A nanobody against a Longimicrobium cupin

An arginine projects from a loop near the N-terminus of the target, a cupin domain-containing protein from Longimicrobium sp., and all three CDRs of the starting nanobody gather around it. Nothing here was made or tested; structures and binding effects alike are predictions.

Target sequence: MKRLSADPPAARAERPSTAVLHDEANVRVIAFHLLPGQQVPPHHSAGTVLVHVVSGTGTLRGDGAEETLGPGESAVYAPGETHSIQCGEGGPLHFLAIISPRPG

Starting nanobody: QVQLVESGGGLVQAGGSLRLSCAASRSDISFAYMGWYRQAPGKQRELVADISYKGKTIYADSVKGRFTIARDNAKNTAYLQMNSLKPEDTAVYYCNALDFGVRIEDLWGQGTQVTVSS

Folding the sequences together gives this model.
């Protein structure tokens, strides 16, 4: 058993911050820290992507859908689904991305 | 592999101008964050300028009004126009990119030297 920290990586003013918390063939876990005005641009993964919001709010966009998520809420992106994540205006966004199988 | 290649550095007199280029190989920068950092001898690397994929820019206070970051997605290249150069701008300038469709980590170029003489 490996315990993972839910603490966000240190924020930076210019772009989203990331930290790889776990990385194996079957799963990658990444922590993201965004400030207001920042976003994860449209992209896709070969794997299934679970996004789990730890704190703050984010607008998650997928194929034909848009959802605003807050703490404790999650969304799942299908393999190859283009997705983007926008930080809300009310404060920093901290979320986890769990990708299975590991991309790349 | 994706690689970033900086060019346009050199020696210039104070008050002069230089334009740095950063060409990305084997990667489309249309959805990447592109940026410039610099490191002077004995100092930590610092942000100079950053440009988002939508064209939003951020500058260090020390260069604001003198430097302009731009992107040309068709040429897969980011630029740093440096005007009114000062001796304190002397540093190695590094191009940086972040493209979440490729990798989640920042990608760094090898750097180009800029030397501003008084």
């Amino acid at each position: 058993m490996k315990r993972l920290s839910a603490d966000p990586p240190a924020a930076r003013a210019e772009r989203p911050s990331t930290a790889v918390l776990h990385d194996e063939a079957n799963v990658r876990v990444i922590a993201f820290h965004l400030l207001p005005g920042q976003q994860v641009p449209p992209h896709h993964s070969a794997g299934t992507v679970l996004v789990h919001v730890v704190s703050g709010t984010g607008t998650l966009r997928g194929d034909g859908a848009e959802e605003t998520l807050g703490p404790g809420e999650s969304a799942v992106y299908a393999p190859g689904e283009t997705h983007s994540i926008q930080c809300g205006e009310g404060g920093p966004l901290h979320f986890l991305a769990i990708i299975s199988p590991r991309p790349g | 592999q994706v690689q970033l290649v900086e060019s346009g550095g050199g020696l210039v007199q104070a008050g002069g101008s230089l334009r740095l280029s950063c060409a990305a190989s084997r990667s489309d920068i249309s959805f990447a964050y592109m940026g410039w950092y610099r490191q002077a001898p004995g100092k930590q690397r610092e942000l100079v300028a950053d440009i988002s994929y939508k064209g939003k820019t951020i500058y260090a206070d020390s260069v604001k009004g003198r430097f302009t970051i731009a992107r040309d997605n068709a040429k897969n290249t980011a630029y740093l126009q440096m005007n009114s150069l000062k001796p304190e701008d002397t540093a190695v300038y590094y191009c940086n990119a972040l493209d979440f469709g490729v990798r989640i980590e920042d990608l760094w170029g090898q750097g180009t030297q800029v030397t501003v003489s008084s």

Numbering is sequential along each chain. That arginine, target Arg15, meets binder Tyr33, Asp50, Asn96, Leu98 and Asp106. The binder's framework and CDR2 cover target Glu14, while CDR3 reaches across to the strands bearing target Thr18, Val20, Ile30 and Phe32. Each variant is compared with the template, the best design so far, which stays unless replaced.

Computationally, Tyr53Arg/Val102Glu binds far worse than the template. In CDR2, Tyr53 hydrogen-bonds to target Gln39 and lies against Pro41 and Pro42; arginine keeps only Pro41, and neighboring CDR1 contacts fall away. Glu102 merely grazes the target, and a new salt bridge from binder Glu105 to target Arg28 apparently cannot compensate.

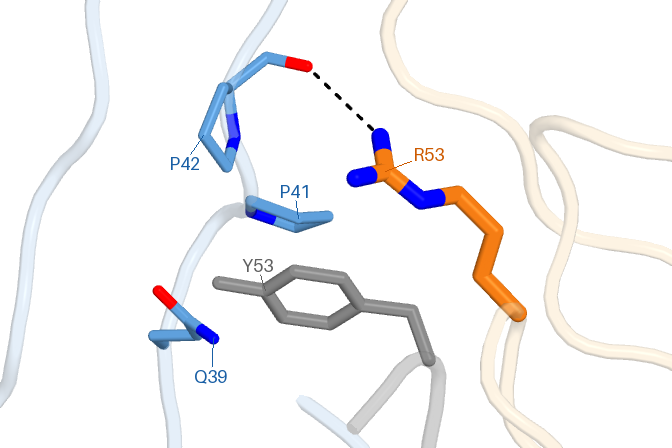
Tyr53Arg beside target Gln39, Pro41 and Pro42, with the old side chain gray, the new one orange and target residues blue. In every panel, a dashed line is a polar contact in that particular model; the text counts only contacts that most of the models share.

For Lys56Arg/Ile58Val, the predicted effect is favorable, and this becomes the template. Lys56 only brushes target Gly37, whereas arginine, with its broad guanidinium group, rests against it and hydrogen-bonds to its backbone. Val58 covers target Glu14 as isoleucine did. The new bond is a plausible cause, though neither CDR2 substitution is isolated.

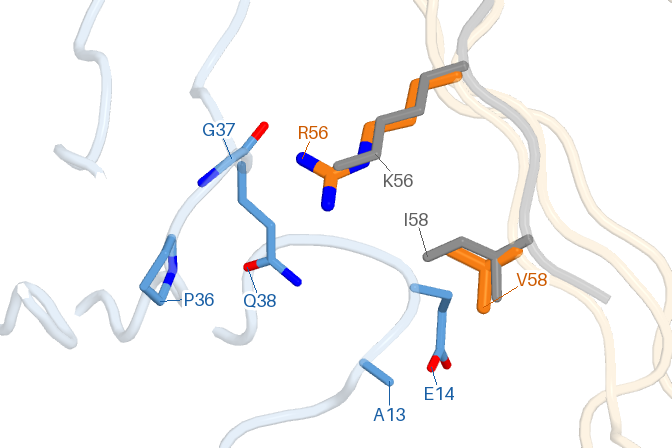
Lys56Arg/Ile58Val near target Glu14 and Gly37.

If Lys54His/Asp106Ile is applied, binding is expected to drop. Either residue at 54 just skims target Gln39. In CDR3, however, Asp106 forms salt bridges with target Arg12 and Arg15, and isoleucine loses both, probably leaving those charges less well compensated.

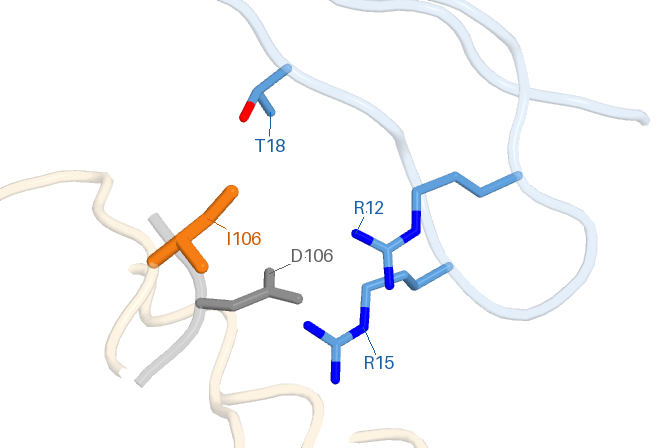
Asp106Ile with target Arg12, Arg15 and Thr18.

Modelled binding of Tyr33Phe/Phe100Leu is far weaker. The CDR3 ring of Phe100 sits among target Pro16, Thr18, Phe32, Val40, Pro41 and His43, and leucine reaches only Pro16 and Val40, suggesting an underfilled pocket. In CDR1, Phe33 stays against target Arg15 and Pro16 but gives up Pro41 and the tyrosine's hydrogen bond to the Gln39 backbone.

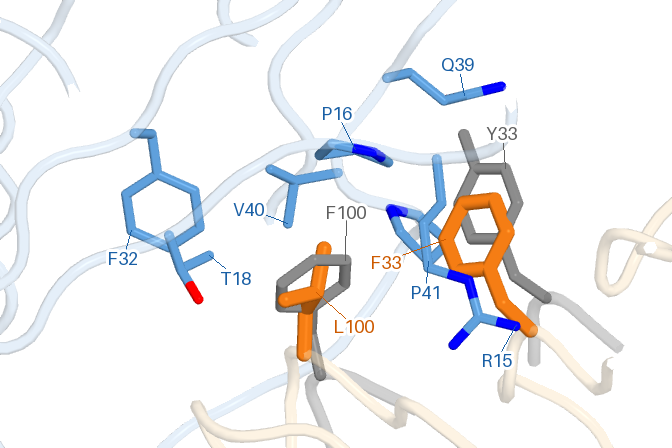
Tyr33Phe/Phe100Leu among target Arg15, Pro16, Phe32, Gln39, Val40 and Pro41.

The prediction for Phe31Leu/Gly35Trp is strongly unfavorable, and the variant cannot be placed reliably. In the template's CDR1, Phe31 lies over target Pro41 and Pro42, while Gly35 is at the edge of Arg15. A tryptophan may simply not fit there.

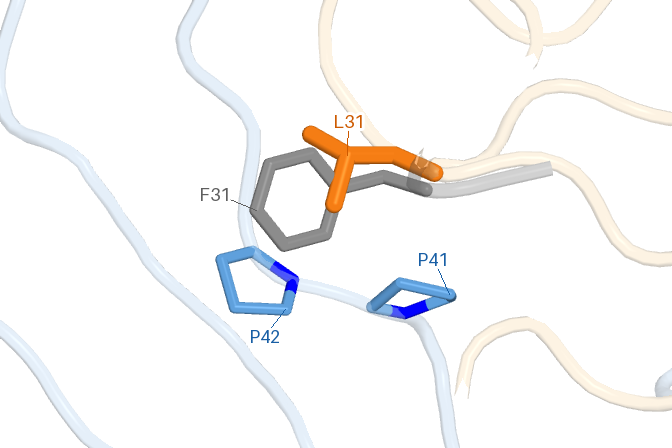
Phe31Leu, laid onto the earlier pose, beside target Pro41 and Pro42.

With Tyr33Lys/Ile104Gln, predicted binding falls sharply, again without a trustworthy pose. Lysine would replace the ring beside target Arg15 with a like charge. Glutamine alters the CDR3 side chain that touches target Val20 and Ile30. Their effects cannot be separated.

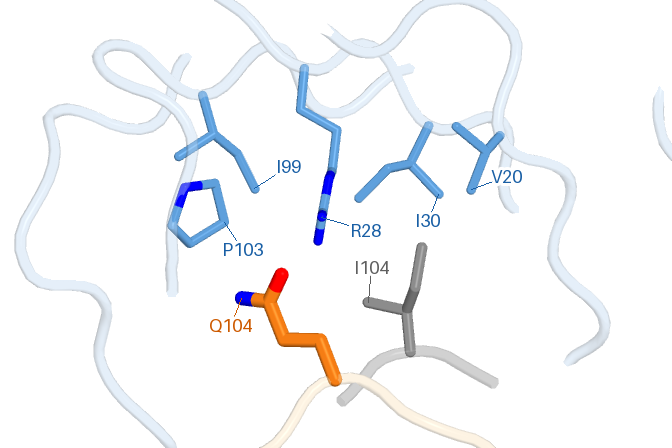
Ile104Gln, laid onto the earlier pose, near target Val20, Arg28 and Ile30.

Computationally, Phe31Thr/Tyr33Phe compares unfavorably with the template. Threonine loses Phe31's contact with target Pro41 and Pro42, and Phe33 again lets go of Gln39 and Pro41. Binder Tyr53 and Arg56 also shed contacts, so this whole flank seems to loosen.

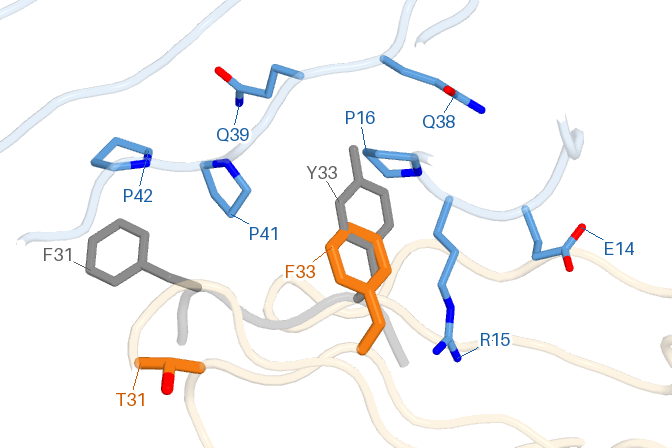
Phe31Thr/Tyr33Phe with target Arg15, Pro16, Gln39, Pro41 and Pro42.

For Tyr33Asn/Ala97Gln, the computed call is strongly unfavorable, and no convincing complex emerges. Asparagine lacks the broad face that Tyr33 offers target Arg15 and Pro16. Glutamine may also crowd the base of CDR3, where Ala97 only grazes that arginine.

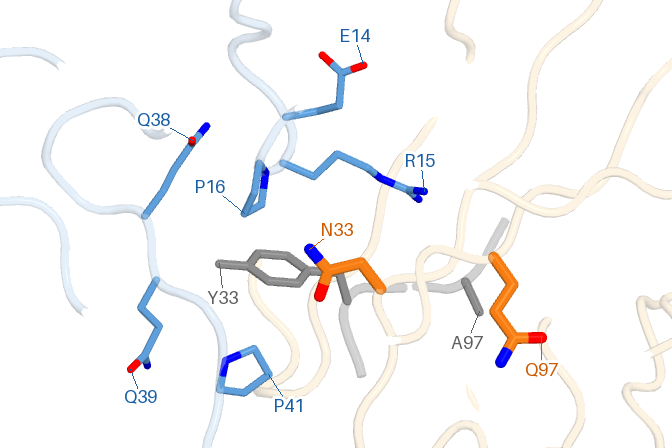
Tyr33Asn/Ala97Gln near target Arg15, Pro16 and Gln39.

If Phe31Ile/Gly35His is introduced, binding is predicted to drop steeply. Isoleucine only brushes the target prolines that Phe31 covered. His35 does reach target Arg15, but framework Tyr37 and Leu47 lose target Glu14, as though the extra bulk displaces the loop.

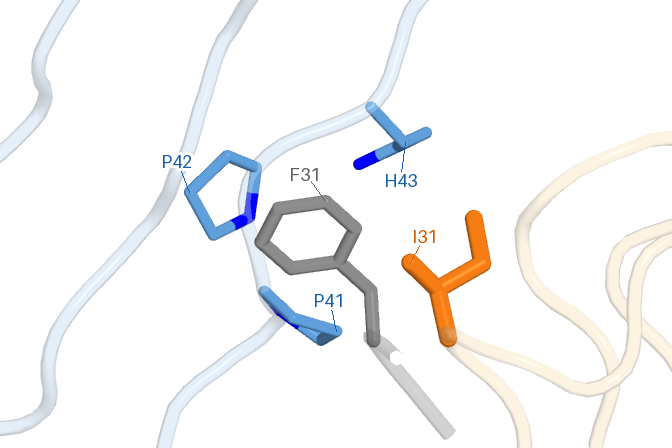
Phe31Ile beside target Pro41, Pro42 and His43.

In the model, Ser30Asn/Val102Phe binds better and becomes the template. Position 30 makes no steady contact before or after. Val102 made none either, but Phe102 rests against the target's terminal Gly104, and the backbones of binder residues 102 and 103 hydrogen-bond to target Arg28. Binder Ile104 gains target Phe32, and Glu105 gains Val20. This closer seating of CDR3 seems to outweigh losses in CDR1, where Tyr33 releases target Gln39 and Pro41, and Phe31 releases Pro42.

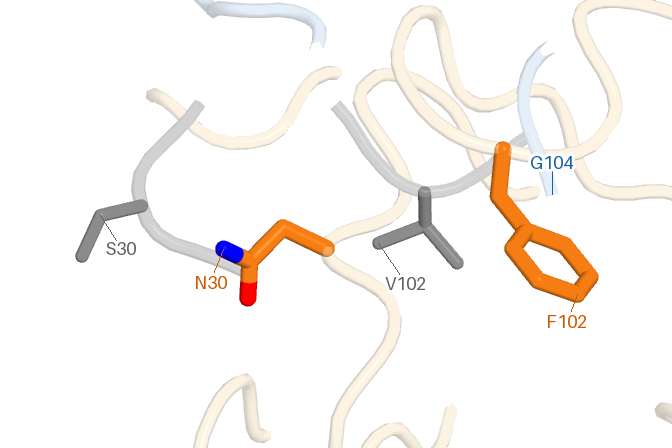
Ser30Asn/Val102Phe, with target Gly104.

Tyr33Leu/Asn96Glu is predicted to be strongly unfavorable, and its placement is uncertain. It removes both the ring against target Arg15 and Pro16 and Asn96's hydrogen bond to Arg15. Glutamate might seem a natural partner for arginine, but it is longer, and binder Asp50 and Asp106 already supply negative charge.

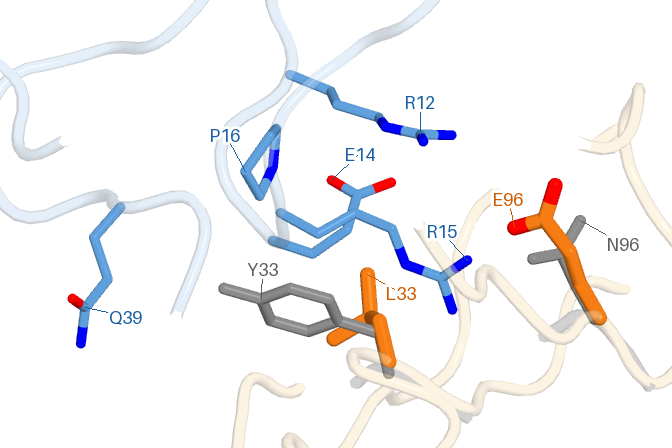
Tyr33Leu/Asn96Glu, laid onto the earlier pose, near target Glu14, Arg15 and Pro16.

With Gly35Ile/Tyr53Phe, expected binding goes far down, and no reliable pose is found. Tyr53 has no steady contact in this template, so losing its hydroxyl looks mild. Suspicion falls on the branched isoleucine crowding the space beside target Arg15.

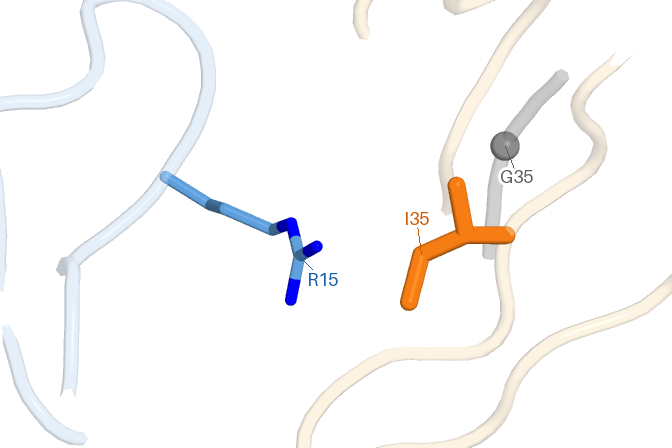
Gly35Ile beside target Arg15.

Computationally, Val58Ile/Phe102Gly binds less well. The restored Ile58 covers target Glu14 just as valine does. Gly102 loses the packing against target Gly104 and the backbone bond to Arg28, which supports the idea that the ring helps seat CDR3.

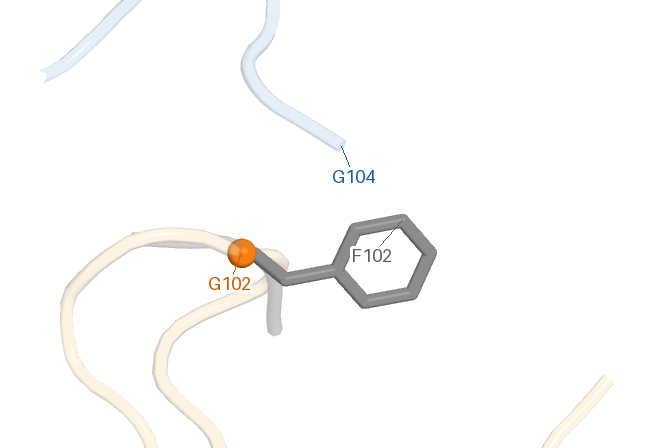
Phe102Gly beside target Gly104.

For Tyr33Phe/Ile104Asp, the prediction is favorable, and the variant takes over as template. Asp104 loses isoleucine's contact with target Phe32 but keeps Ile30 and the backbone bond to Thr18, and adds a salt bridge with Arg28, the likely gain. Phe33 retains target Arg15 and Pro16. It accompanied poorer variants earlier, but the hydroxyl's bond is already gone in this background, so removing it probably costs little.

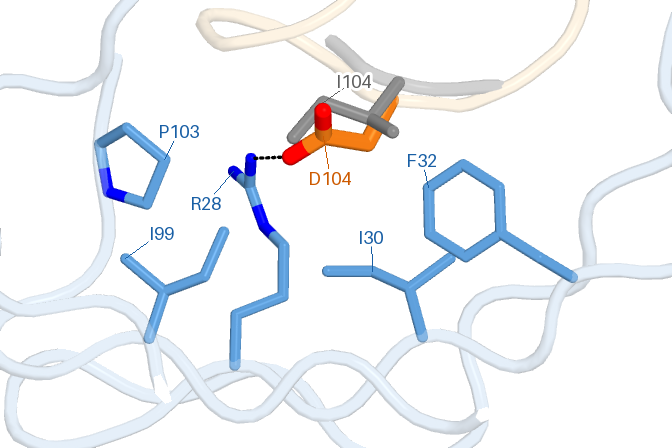
Ile104Asp among target Arg28, Ile30 and Phe32.

If Leu98Tyr/Glu105Tyr is applied, predicted binding declines greatly, leaving no dependable pose. Leu98 lies against target Arg15 and Glu105 against Val20. The larger rings may crowd these CDR3 positions, and an acid is lost near a basic surface.

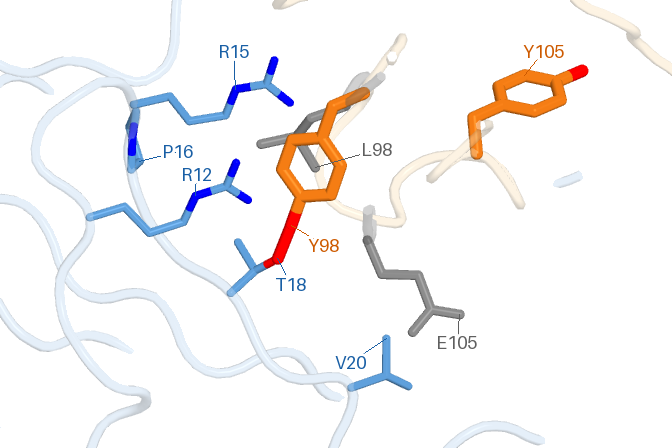
Leu98Tyr/Glu105Tyr near target Arg15, Thr18 and Val20.

Modelled binding of Phe33Lys/Asp50Lys is far poorer, with no credible docking. Target Arg15 would exchange an aromatic neighbor and its CDR2 salt-bridge partner for positive charges, making repulsion a likely explanation.

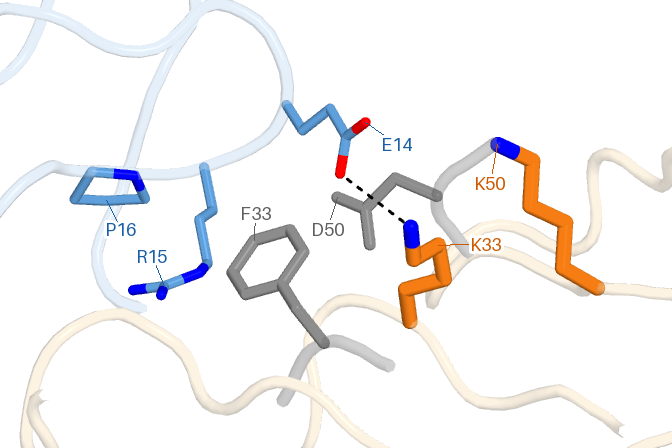
Phe33Lys/Asp50Lys with target Glu14, Arg15 and Pro16.

The computed effect of Arg56Gln/Arg103Trp is unfavorable. By now Arg56 only skims target Gly37, and glutamine makes no steady contact. Trp103 loses Arg103's backbone bond to target Arg28 and gains little, perhaps because its bulk shifts the loop.

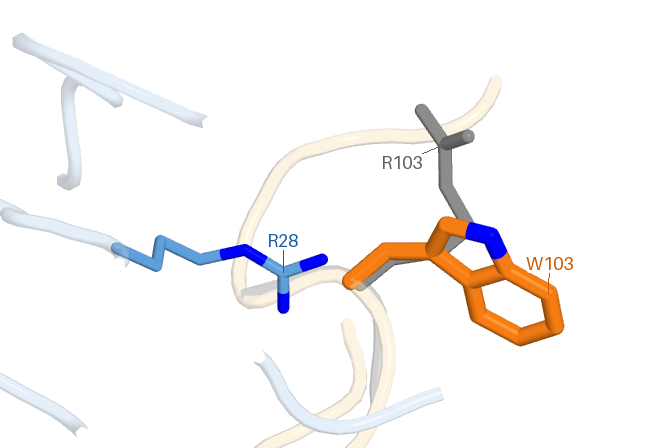
Arg103Trp beside target Arg28.

With Arg103Lys/Asp106Glu, binding is expected to fall a long way. Both charges are conserved: Lys103 keeps the backbone bond to target Arg28, and Glu106 still pairs with Arg12 and Arg15. Yet binder Phe100 loses target Pro16, Asp104 loses Thr18, and Glu105 loses Val20. The longer acid may push CDR3 out of register, though lysine could contribute.

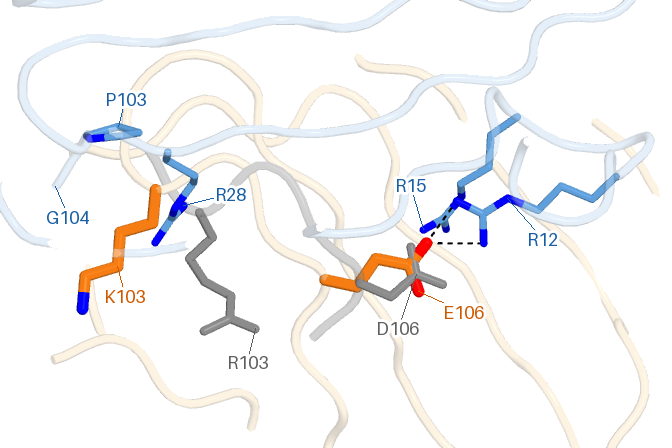
Arg103Lys/Asp106Glu with target Arg12, Arg15, Arg28 and Gly104.

Computationally, Asp104Asn/Asp106Asn binds much worse. Asn104 keeps target Ile30 but loses the Arg28 salt bridge and the Thr18 bond. Asn106 hydrogen-bonds to target Arg12, Arg15 and Thr18 in place of the salt bridges. Since the shapes hardly change, charge appears to be what matters.

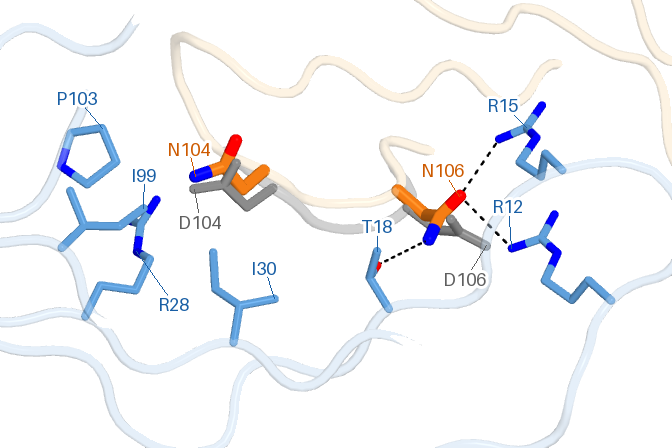
Asp104Asn/Asp106Asn among target Arg12, Arg15, Thr18 and Arg28.

The best design carries Ser30Asn/Tyr33Phe/Lys56Arg/Ile58Val/Val102Phe/Ile104Asp. It is predicted to bind far better than the start, with a confidently modelled interface.

Final nanobody: QVQLVESGGGLVQAGGSLRLSCAASRSDINFAFMGWYRQAPGKQRELVADISYKGRTVYADSVKGRFTIARDNAKNTAYLQMNSLKPEDTAVYYCNALDFGFRDEDLWGQGTQVTVSS

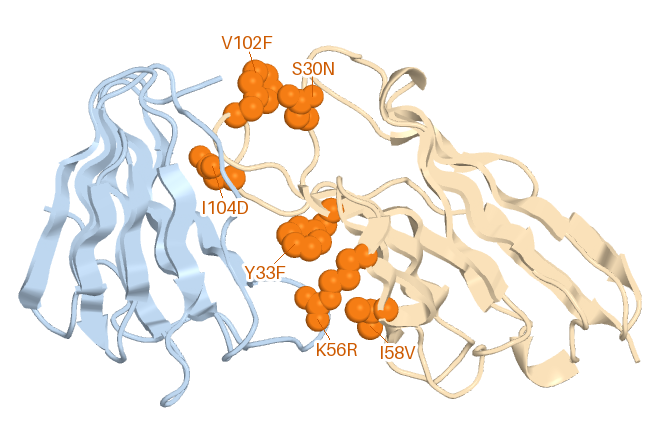
The final complex, target pale blue and binder pale orange, with side chains that differ from the start as orange spheres.

The predictions favor a binder that answers the target's arginines with short acids: Asp50 for Arg15, Asp106 for Arg12 and Arg15, and Asp104 for Arg28. Around target Arg15 they favor an aromatic at binder position 33, together with Asn96 and Leu98, while binder Tyr37, Leu47 and Val58 cover target Glu14. Binder Phe100 fills the pocket between target Pro16, Phe32 and Val40, and Phe102 lies against the target's C-terminus, with the CDR3 backbone bonded to Arg28 and Thr18.

They disfavor bulk at binder position 35, lysine beside target Arg15, smaller residues at binder positions 31, 100 and 102, and neutralizing the CDR3 aspartates or lengthening Asp106. Because substitutions always came in pairs, each of these single-position preferences remains an inference.